# A nanobody against the β-strands of an EfeO-type cupredoxin-like domain

A protein surface built from β-strands offers a binder several kinds of chemistry at once. At this site on an EfeO-type cupredoxin-like domain-containing protein from the Bacteroidota/Chlorobiota group, valine, isoleucine and proline lay among acidic residues and an arginine. The problem for a 125-residue nanobody (VHH) was to cover nonpolar surface while making up for the water it displaced from the charged groups nearby.

Target sequence: MTPEDGAGHGVTMQDGVQVVEITAGASGYEPGQITLQAGVPARLIFTRTTPSACLEQVMIPDFGIEATDLPMNEPVVIEFTPTEAGTFSFICGMNMQHGTLVVQS

Starting nanobody: QVQLQESGGGLVQPGGSLRLSCAASGFTSSIKVVGWFRQAPGKEREFVAASLWNYPFTNYADSVKGRFTISTDNAKNTVYLQMNSLNSGDTAVYYCAASTRLRGSIQREENYDYWGQGTQVTVSS

The predicted pose of the binder on its target:
Amino acid sequence: MTPEDGAGHGVTMQDGVQVVEITAGASGYEPGQITLQAGVPARLIFTRTTPSACLEQVMIPDFGIEATDLPMNEPVVIEFTPTEAGTFSFICGMNMQHGTLVVQS
Amino acid sequence: QVQLQESGGGLVQPGGSLRLSCAASGFTSSIKVVGWFRQAPGKEREFVAASLWNYPFTNYADSVKGRFTISTDNAKNTVYLQMNSLNSGDTAVYYCAASTRLRGSIQREENYDYWGQGTQVTVSS
Repeated sequence: MTPEDGAGHGVTMQDGVQVVEITAGASGYEPGQITLQAGVPARLIFTRTTPSACLEQVMIPDFGIEATDLPMNEPVVIEFTPTEAGTFSFICGMNMQHGTLVVQS
Repeated sequence: QVQLQESGGGLVQPGGSLRLSCAASGFTSSIKVVGWFRQAPGKEREFVAASLWNYPFTNYADSVKGRFTISTDNAKNTVYLQMNSLNSGDTAVYYCAASTRLRGSIQREENYDYWGQGTQVTVSS
């Protein structure tokens, strides 16, 4: 099994999909950095636990994920396939909180 | 297309238990999230529980936490809802739901594309 050994903190491979659970809390995103494999479908599960206005939405602009609402304490699923290796960001709606998205080839 | 059919509803005494089943058929390999919702007489349909398909992530409405357990048997394409410590507030029609393109909150019924016909659960005094 390679997903947890080679894919970074918190990533689990399930049926060819790289699944990551992310909390948007008082200290920002946890985990603050995730590592994905290029060309493999990704499923991010965001749960907001803070009333912070910035964290009411999340975006992943480099992969075309527009602002997506994160209602308080309701898990929100975002899916995409990272097509290009590199270092990218997932960001809150006001672009004041950032998480790091590393995509490996 | 995905088809869902619930079973296992019935009449139960307060404090009792029931297990609901939901059989999925059709293009079941495309299912991403499954869930249970319920509608009591005169009320809006409300979220009960959800599970990702083939991934151990579950989520529950506050009113059922610790009493209800959602589970899946993916080899049988079946979703279960184990309901323990039932009370009169649990009386409702229970619906199984699935999404093949879920984006957004797993608690919101508008994010589920396929629905069963419902099964009645009645908790009588």

All structures and binding outcomes here were predicted by computer, and none was measured. Residues are numbered sequentially along each chain, not by an antibody scheme. Each mutant was made from, and compared with, the best design so far, called the incumbent.

At the start, the nanobody's CDR2 lay across target residues that included V19, E21 and I45. Its CDR3 ran alongside target E74 to V77, and K32 of CDR1 formed a salt bridge with target E79.

## 1. R108→Y

The CDR3 swap R108→Y ranked worse than the starting design. Arginine had formed a salt bridge with E74 in a target loop, whereas tyrosine only grazed that residue and target P71. Binder K32 also stopped packing against target E79. A neutral phenol cannot replace the attraction between opposite charges, which probably accounted for the decline.

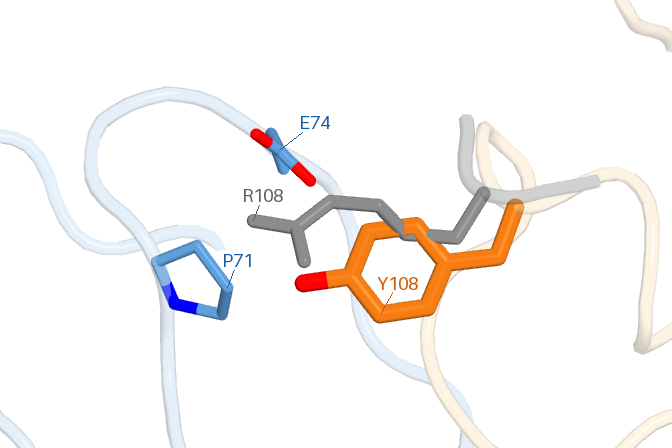
R108→Y beside target P71 and E74, with the old side chain in gray, the new one in orange and target residues in blue. Each close-up shows one of several predicted models, with close polar atoms joined by dashes; the text counts only contacts that most of the models share.

## 2. Y55→G + N59→Y

In CDR2, Y55→G + N59→Y was predicted to destabilize the complex greatly. Binder Y55 had spread over target T12, Q14, V19, E21 and I45 and hydrogen-bonded to E21, while binder N59 had rested on target P75. The mutant could not be placed reliably, so its contacts were unknown. Removing so broad a contact was a plausible cause, but the larger ring at position 59 could also have contributed.

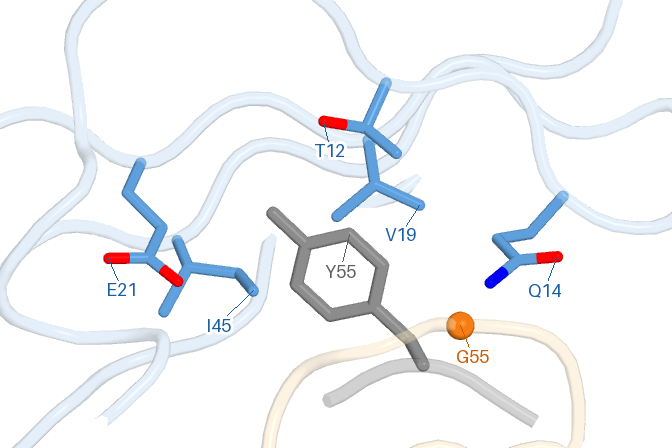
The Y55→G swap with target T12, Q14, V19, E21 and I45.

## 3. Y55→W + F57→V

The CDR2 mutant Y55→W + F57→V ranked far worse. In the incumbent both rings met target E21 and I45, and F57 also reached target P75. No dependable arrangement emerged for the mutant. Tryptophan is bulkier than tyrosine and lacks its hydroxyl, and valine covers much less than phenylalanine, so either swap might have spoiled the fit.

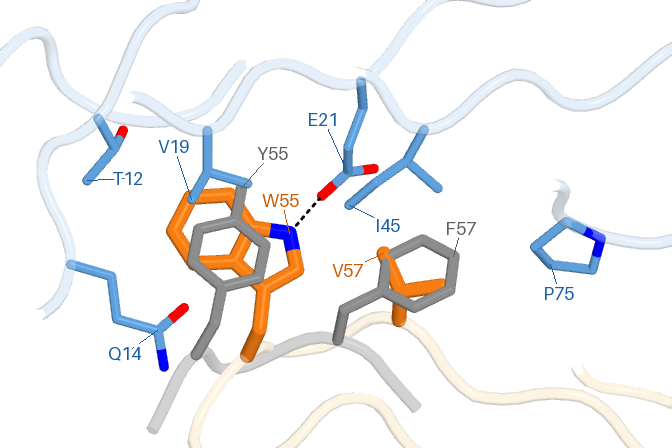
Y55→W + F57→V with target residues including V19, E21, I45 and P75.

## 4. Q107→N

The predicted effect of Q107→N in CDR3 was neutral, and the starting design remained the incumbent. Asparagine kept the amide on a shorter chain and lay against target E74 as glutamine had. Elsewhere, binder L102 gained packing with target R43 and E79, as did binder R108 with E74, while binder K32 lost its packing on E79. These shifts brought no net advantage.

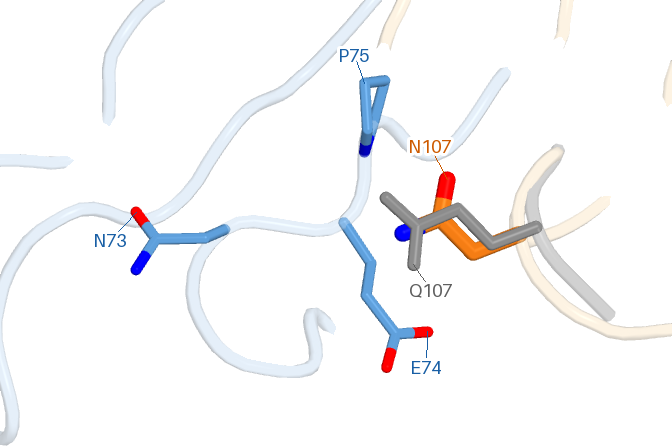
Q107→N next to target N73, E74 and P75.

## 5. G104→A

G104→A, in CDR3, was predicted to stabilize the complex, and this mutant became the incumbent. Glycine had made a backbone hydrogen bond with V77 in a target strand. Alanine only brushed target P75, V76 and V77, and the backbone bond to V77 now came from binder R103. That arginine also settled against target T68, and binder L102 gained packing on target E79 as binder K32 lost it.

The new methyl touched so little that its benefit was probably indirect. Alanine restricts the backbone more than glycine does, and it may have favored a loop shape that placed its neighbors better.

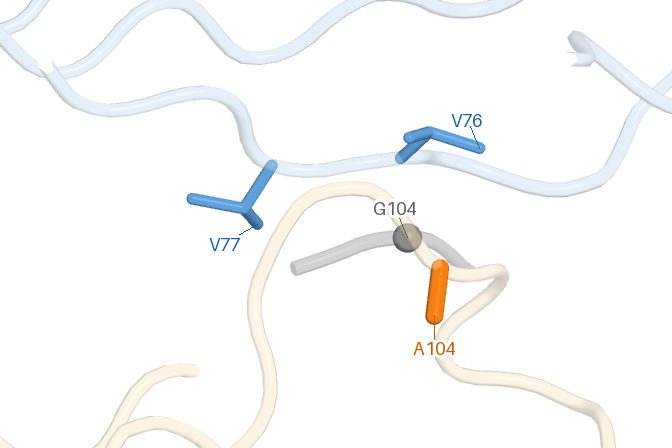
G104→A alongside target V76 and V77.

## 6. L102→F + Q107→N

The CDR3 pair L102→F + Q107→N ranked better, and both swaps were carried forward with A104. Leucine had covered target V77 and E79, and phenylalanine extended that coverage to target R43. At binder position 107, asparagine stayed against target E74 but lacked glutamine's hydrogen bond to the backbone of target N73. Binder R103 no longer packed against target T68.

A flat ring can lie on a valine and along the stems of charged side chains. Since Q107→N alone had been neutral, phenylalanine was the likelier source of the gain, although that earlier comparison preceded A104.

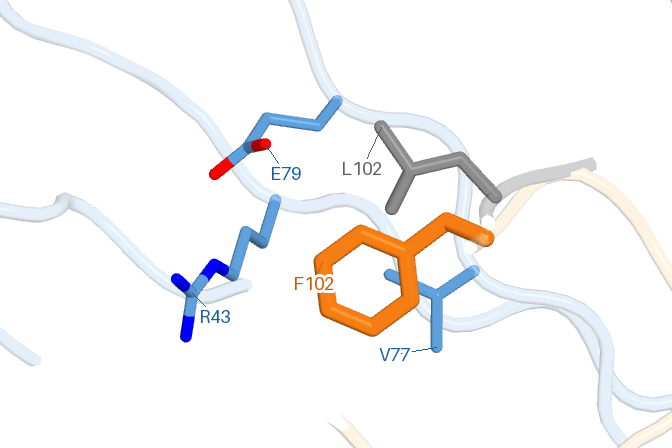
The L102→F swap with target R43, V77 and E79.

## 7. I106→T

With I106→T in CDR3, the nanobody was expected to be a far weaker binder. Isoleucine had leaned on target P75 while their backbones shared a hydrogen bond. The mutant gave no trustworthy binding geometry. Threonine retains the branched shape and the backbone groups but is smaller and more polar, which suggested that nonpolar contact with the proline helped hold the backbones together.

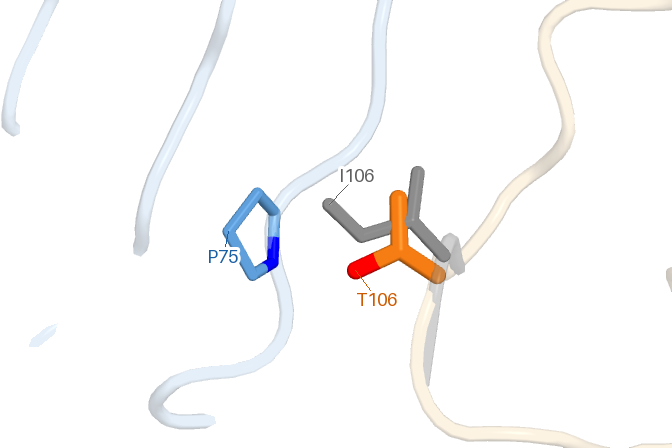
I106→T near target P75, with the mutant laid onto the earlier design's pose.

## 8. F57→V

On its own, the CDR2 swap F57→V had a strongly negative predicted effect. Valine still met target E21, I45 and P75, but the rest of the interface shifted. Binder F102 came away from target R43 and V77, and binder R103 lost a hydrogen bond to the backbone of target E66. New contacts from binder K32, N54 and A104, to target E79, D15 and V77 respectively, did not compensate. The small side chain probably covered the same partners less fully and altered how the nanobody sat.

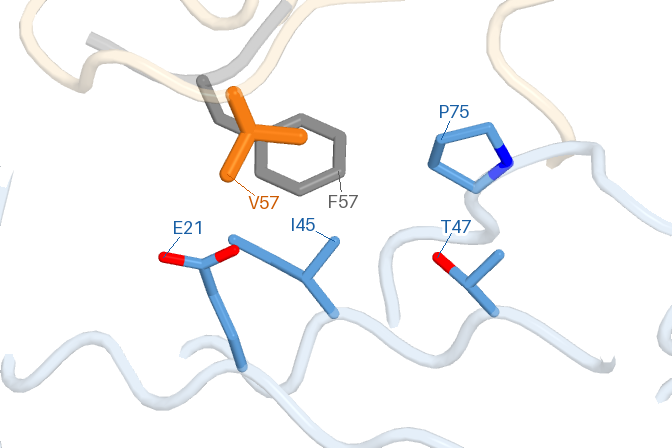
F57→V among target E21, I45, T47 and P75.

## 9. E109→P

E109→P in CDR3 left the ranking essentially unchanged and was not kept. Neither glutamate nor proline made lasting contact with the target. Losing a charge and constraining the backbone were apparently tolerated here, even directly beside binder R108.

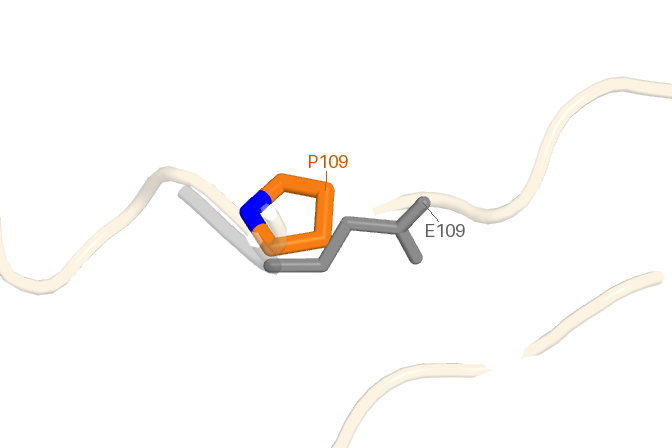
E109→P, with no target residue near enough to be drawn.

## 10. F57→Y

F57→Y in CDR2 was expected to hurt binding. The ring retained its contacts with target E21, I45 and P75, but neighboring binder Y55 lost both its packing and its hydrogen bond with E21. The added hydroxyl may have disturbed the way the two rings shared that glutamate. Together with the valine result, this pointed to a preference for a large, wholly nonpolar side chain at position 57.

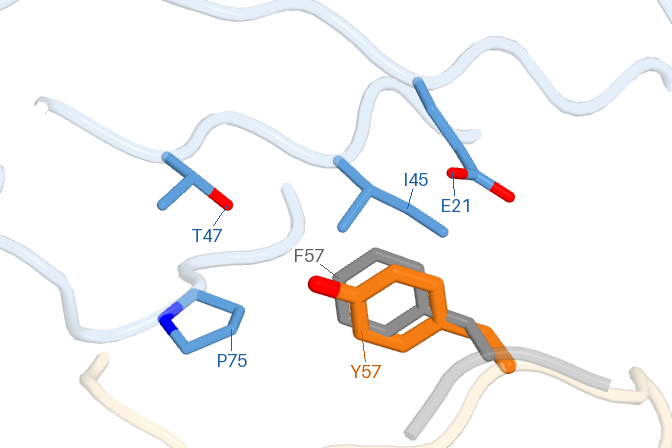
F57→Y with target E21, I45, T47 and P75.

## 11. L52→M

The CDR2 swap L52→M ranked far below the incumbent. Leucine had sat on target I45 and V77, and methionine touched both and also reached target R43. However, the salt bridge from binder K32 to target E79 disappeared, as did the hydrogen bonds from binder R103 to target T68 and the E66 backbone. The longer, unbranched chain may have fitted the nonpolar patch less snugly and unsettled its surroundings, despite touching more of the target.

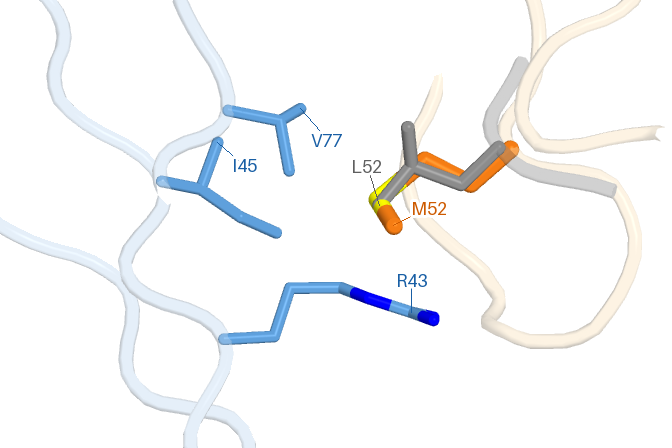
L52→M facing target R43, I45 and V77.

## 12. F102→R + R103→K

For F102→R + R103→K in CDR3, the predicted effect was negative. At position 102, the ring's packing on target R43, V77 and E79 gave way to a backbone hydrogen bond with E79. Lysine at 103 still hydrogen-bonded to target T68 and lay against T68 and I78, but it lacked arginine's bonds to the backbones of target E66 and V77. Binder A104 took over the V77 bond, and binder S105 lost its hydrogen bond to target E74.

Trading an aromatic ring for a positive charge near target R43 was a plausible cost, though the effects of the two swaps could not be separated.

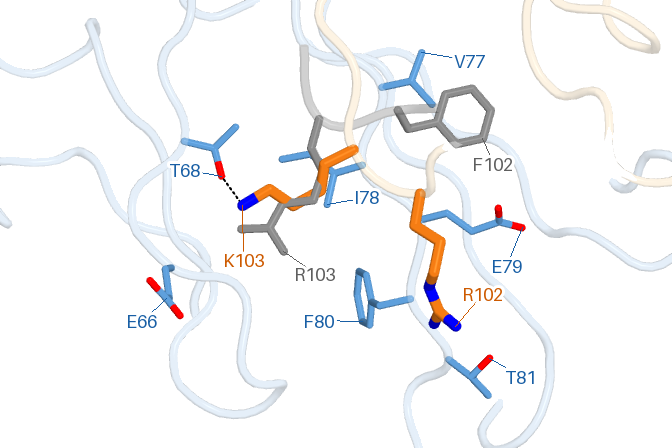
F102→R + R103→K with target residues including E66, T68, V77, I78 and E79.

## 13. R103→G

R103→G in CDR3 was expected to give a stronger binder, and it joined F102, A104 and N107 in the incumbent. Arginine had hydrogen-bonded to target T68 and the E66 backbone and rested on target I78. Glycine gave up all of these and kept only the backbone hydrogen bond to target V77.

The contacts alone did not explain the gain. Glycine may have let the backbone pair with less strain, or ordering and desolvating the long arginine may have cost more than its contacts returned.

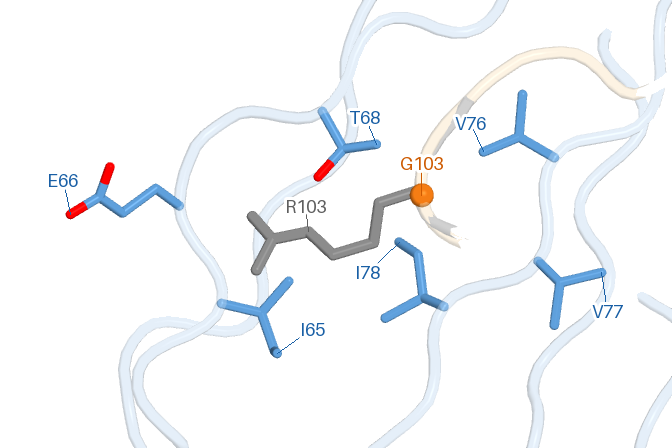
R103→G with target residues including E66, T68, V77 and I78.

## 14. P56→Y

The CDR2 mutant P56→Y ranked worse. Proline had made no persistent target contact, and tyrosine merely skimmed target Q14 and E21. Meanwhile binder Y55 lost its packing on E21, and binder N59 lost a hydrogen bond to the backbone of target N73. Proline's rigid ring probably served to shape the loop between Y55 and F57.

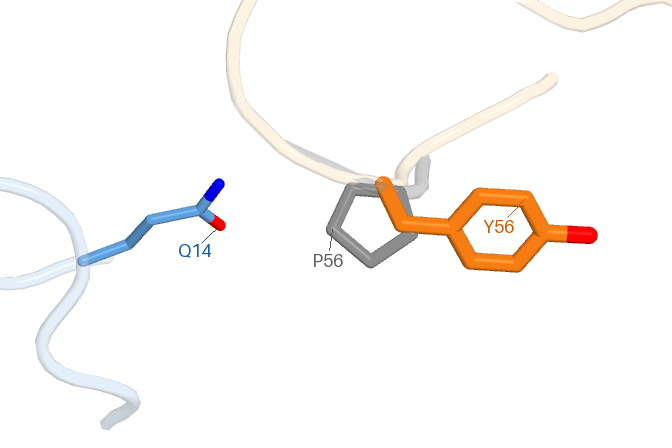
P56→Y near target Q14.

## 15. Y55→L

Y55→L in CDR2 was predicted to destabilize the complex. Leucine kept contact with target Q14 and V19 and picked up R43, but it gave up target T12, E21 and I45, including the hydrogen bond to E21. The bond from binder N59 to the target N73 backbone also vanished. Nonpolar bulk alone seemed insufficient for this mixed surface, where tyrosine supplied both a broad ring and a donor for the carboxylate.

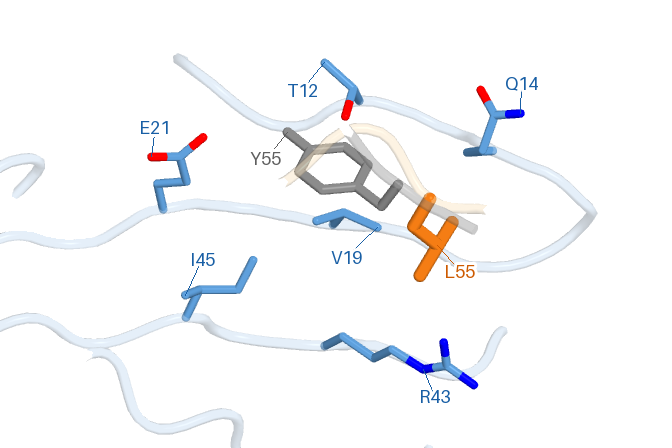
Y55→L with target T12, Q14, V19, E21, R43 and I45.

## 16. R108→Y

Repeated in the remodelled CDR3, R108→Y was expected to hurt binding, and the incumbent stood. Arginine had lain along target P71 and E74 and formed a salt bridge with the latter, whereas tyrosine held no stable contact. The same outcome in two backgrounds supported the inference that this acidic loop favored a positive partner.

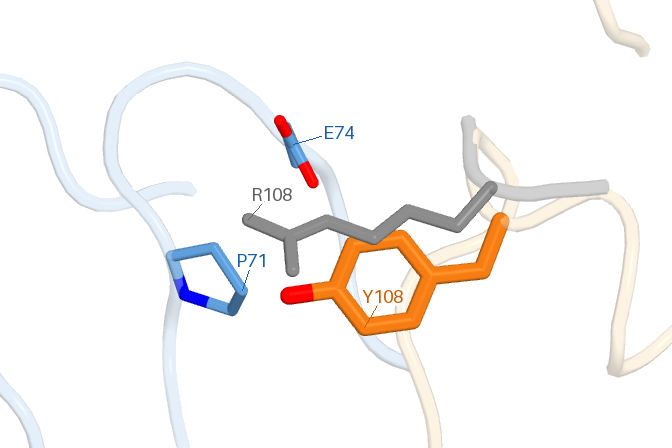
R108→Y with target P71 and E74.

## What the target favored

The best design was mutant 13, which carried L102→F + R103→G + G104→A + Q107→N. It ranked far better than the start, and its interface was predicted with confidence.

Final nanobody: QVQLQESGGGLVQPGGSLRLSCAASGFTSSIKVVGWFRQAPGKEREFVAASLWNYPFTNYADSVKGRFTISTDNAKNTVYLQMNSLNSGDTAVYYCAASTRFGASINREENYDYWGQGTQVTVSS

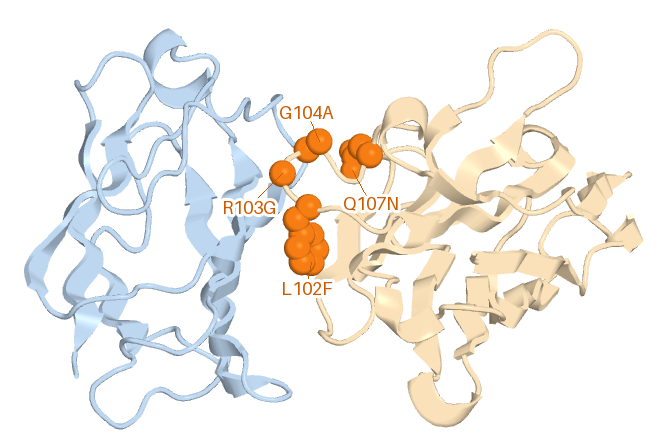
The whole final complex, with the target in pale blue, the binder in pale orange and the side chains that differ from the start as orange spheres.

In CDR2, the predictions favored the original residues: branched, nonpolar L52 on target I45 and V77, Y55 with its hydrogen bond to target E21, and the plain ring of F57 across target E21, I45 and P75. Binder P56 probably held these rings in position. Even conservative swaps, such as methionine at 52 or tyrosine at 57, were disfavored.

In CDR3, they favored backbone pairing with target V77 and P75, with small residues at binder positions 103 and 104, flanked by aromatic F102 and nonpolar I106. Positive side chains met the target's acids, binder R108 at E74 and CDR1's K32 at E79, although K32 was never varied. Binder positions 107 and 109 tolerated the swaps tried. On these predictions, the changes to avoid were shrinking the CDR2 rings, replacing the proline between them, making position 106 smaller and polar, and giving up the charge at 108.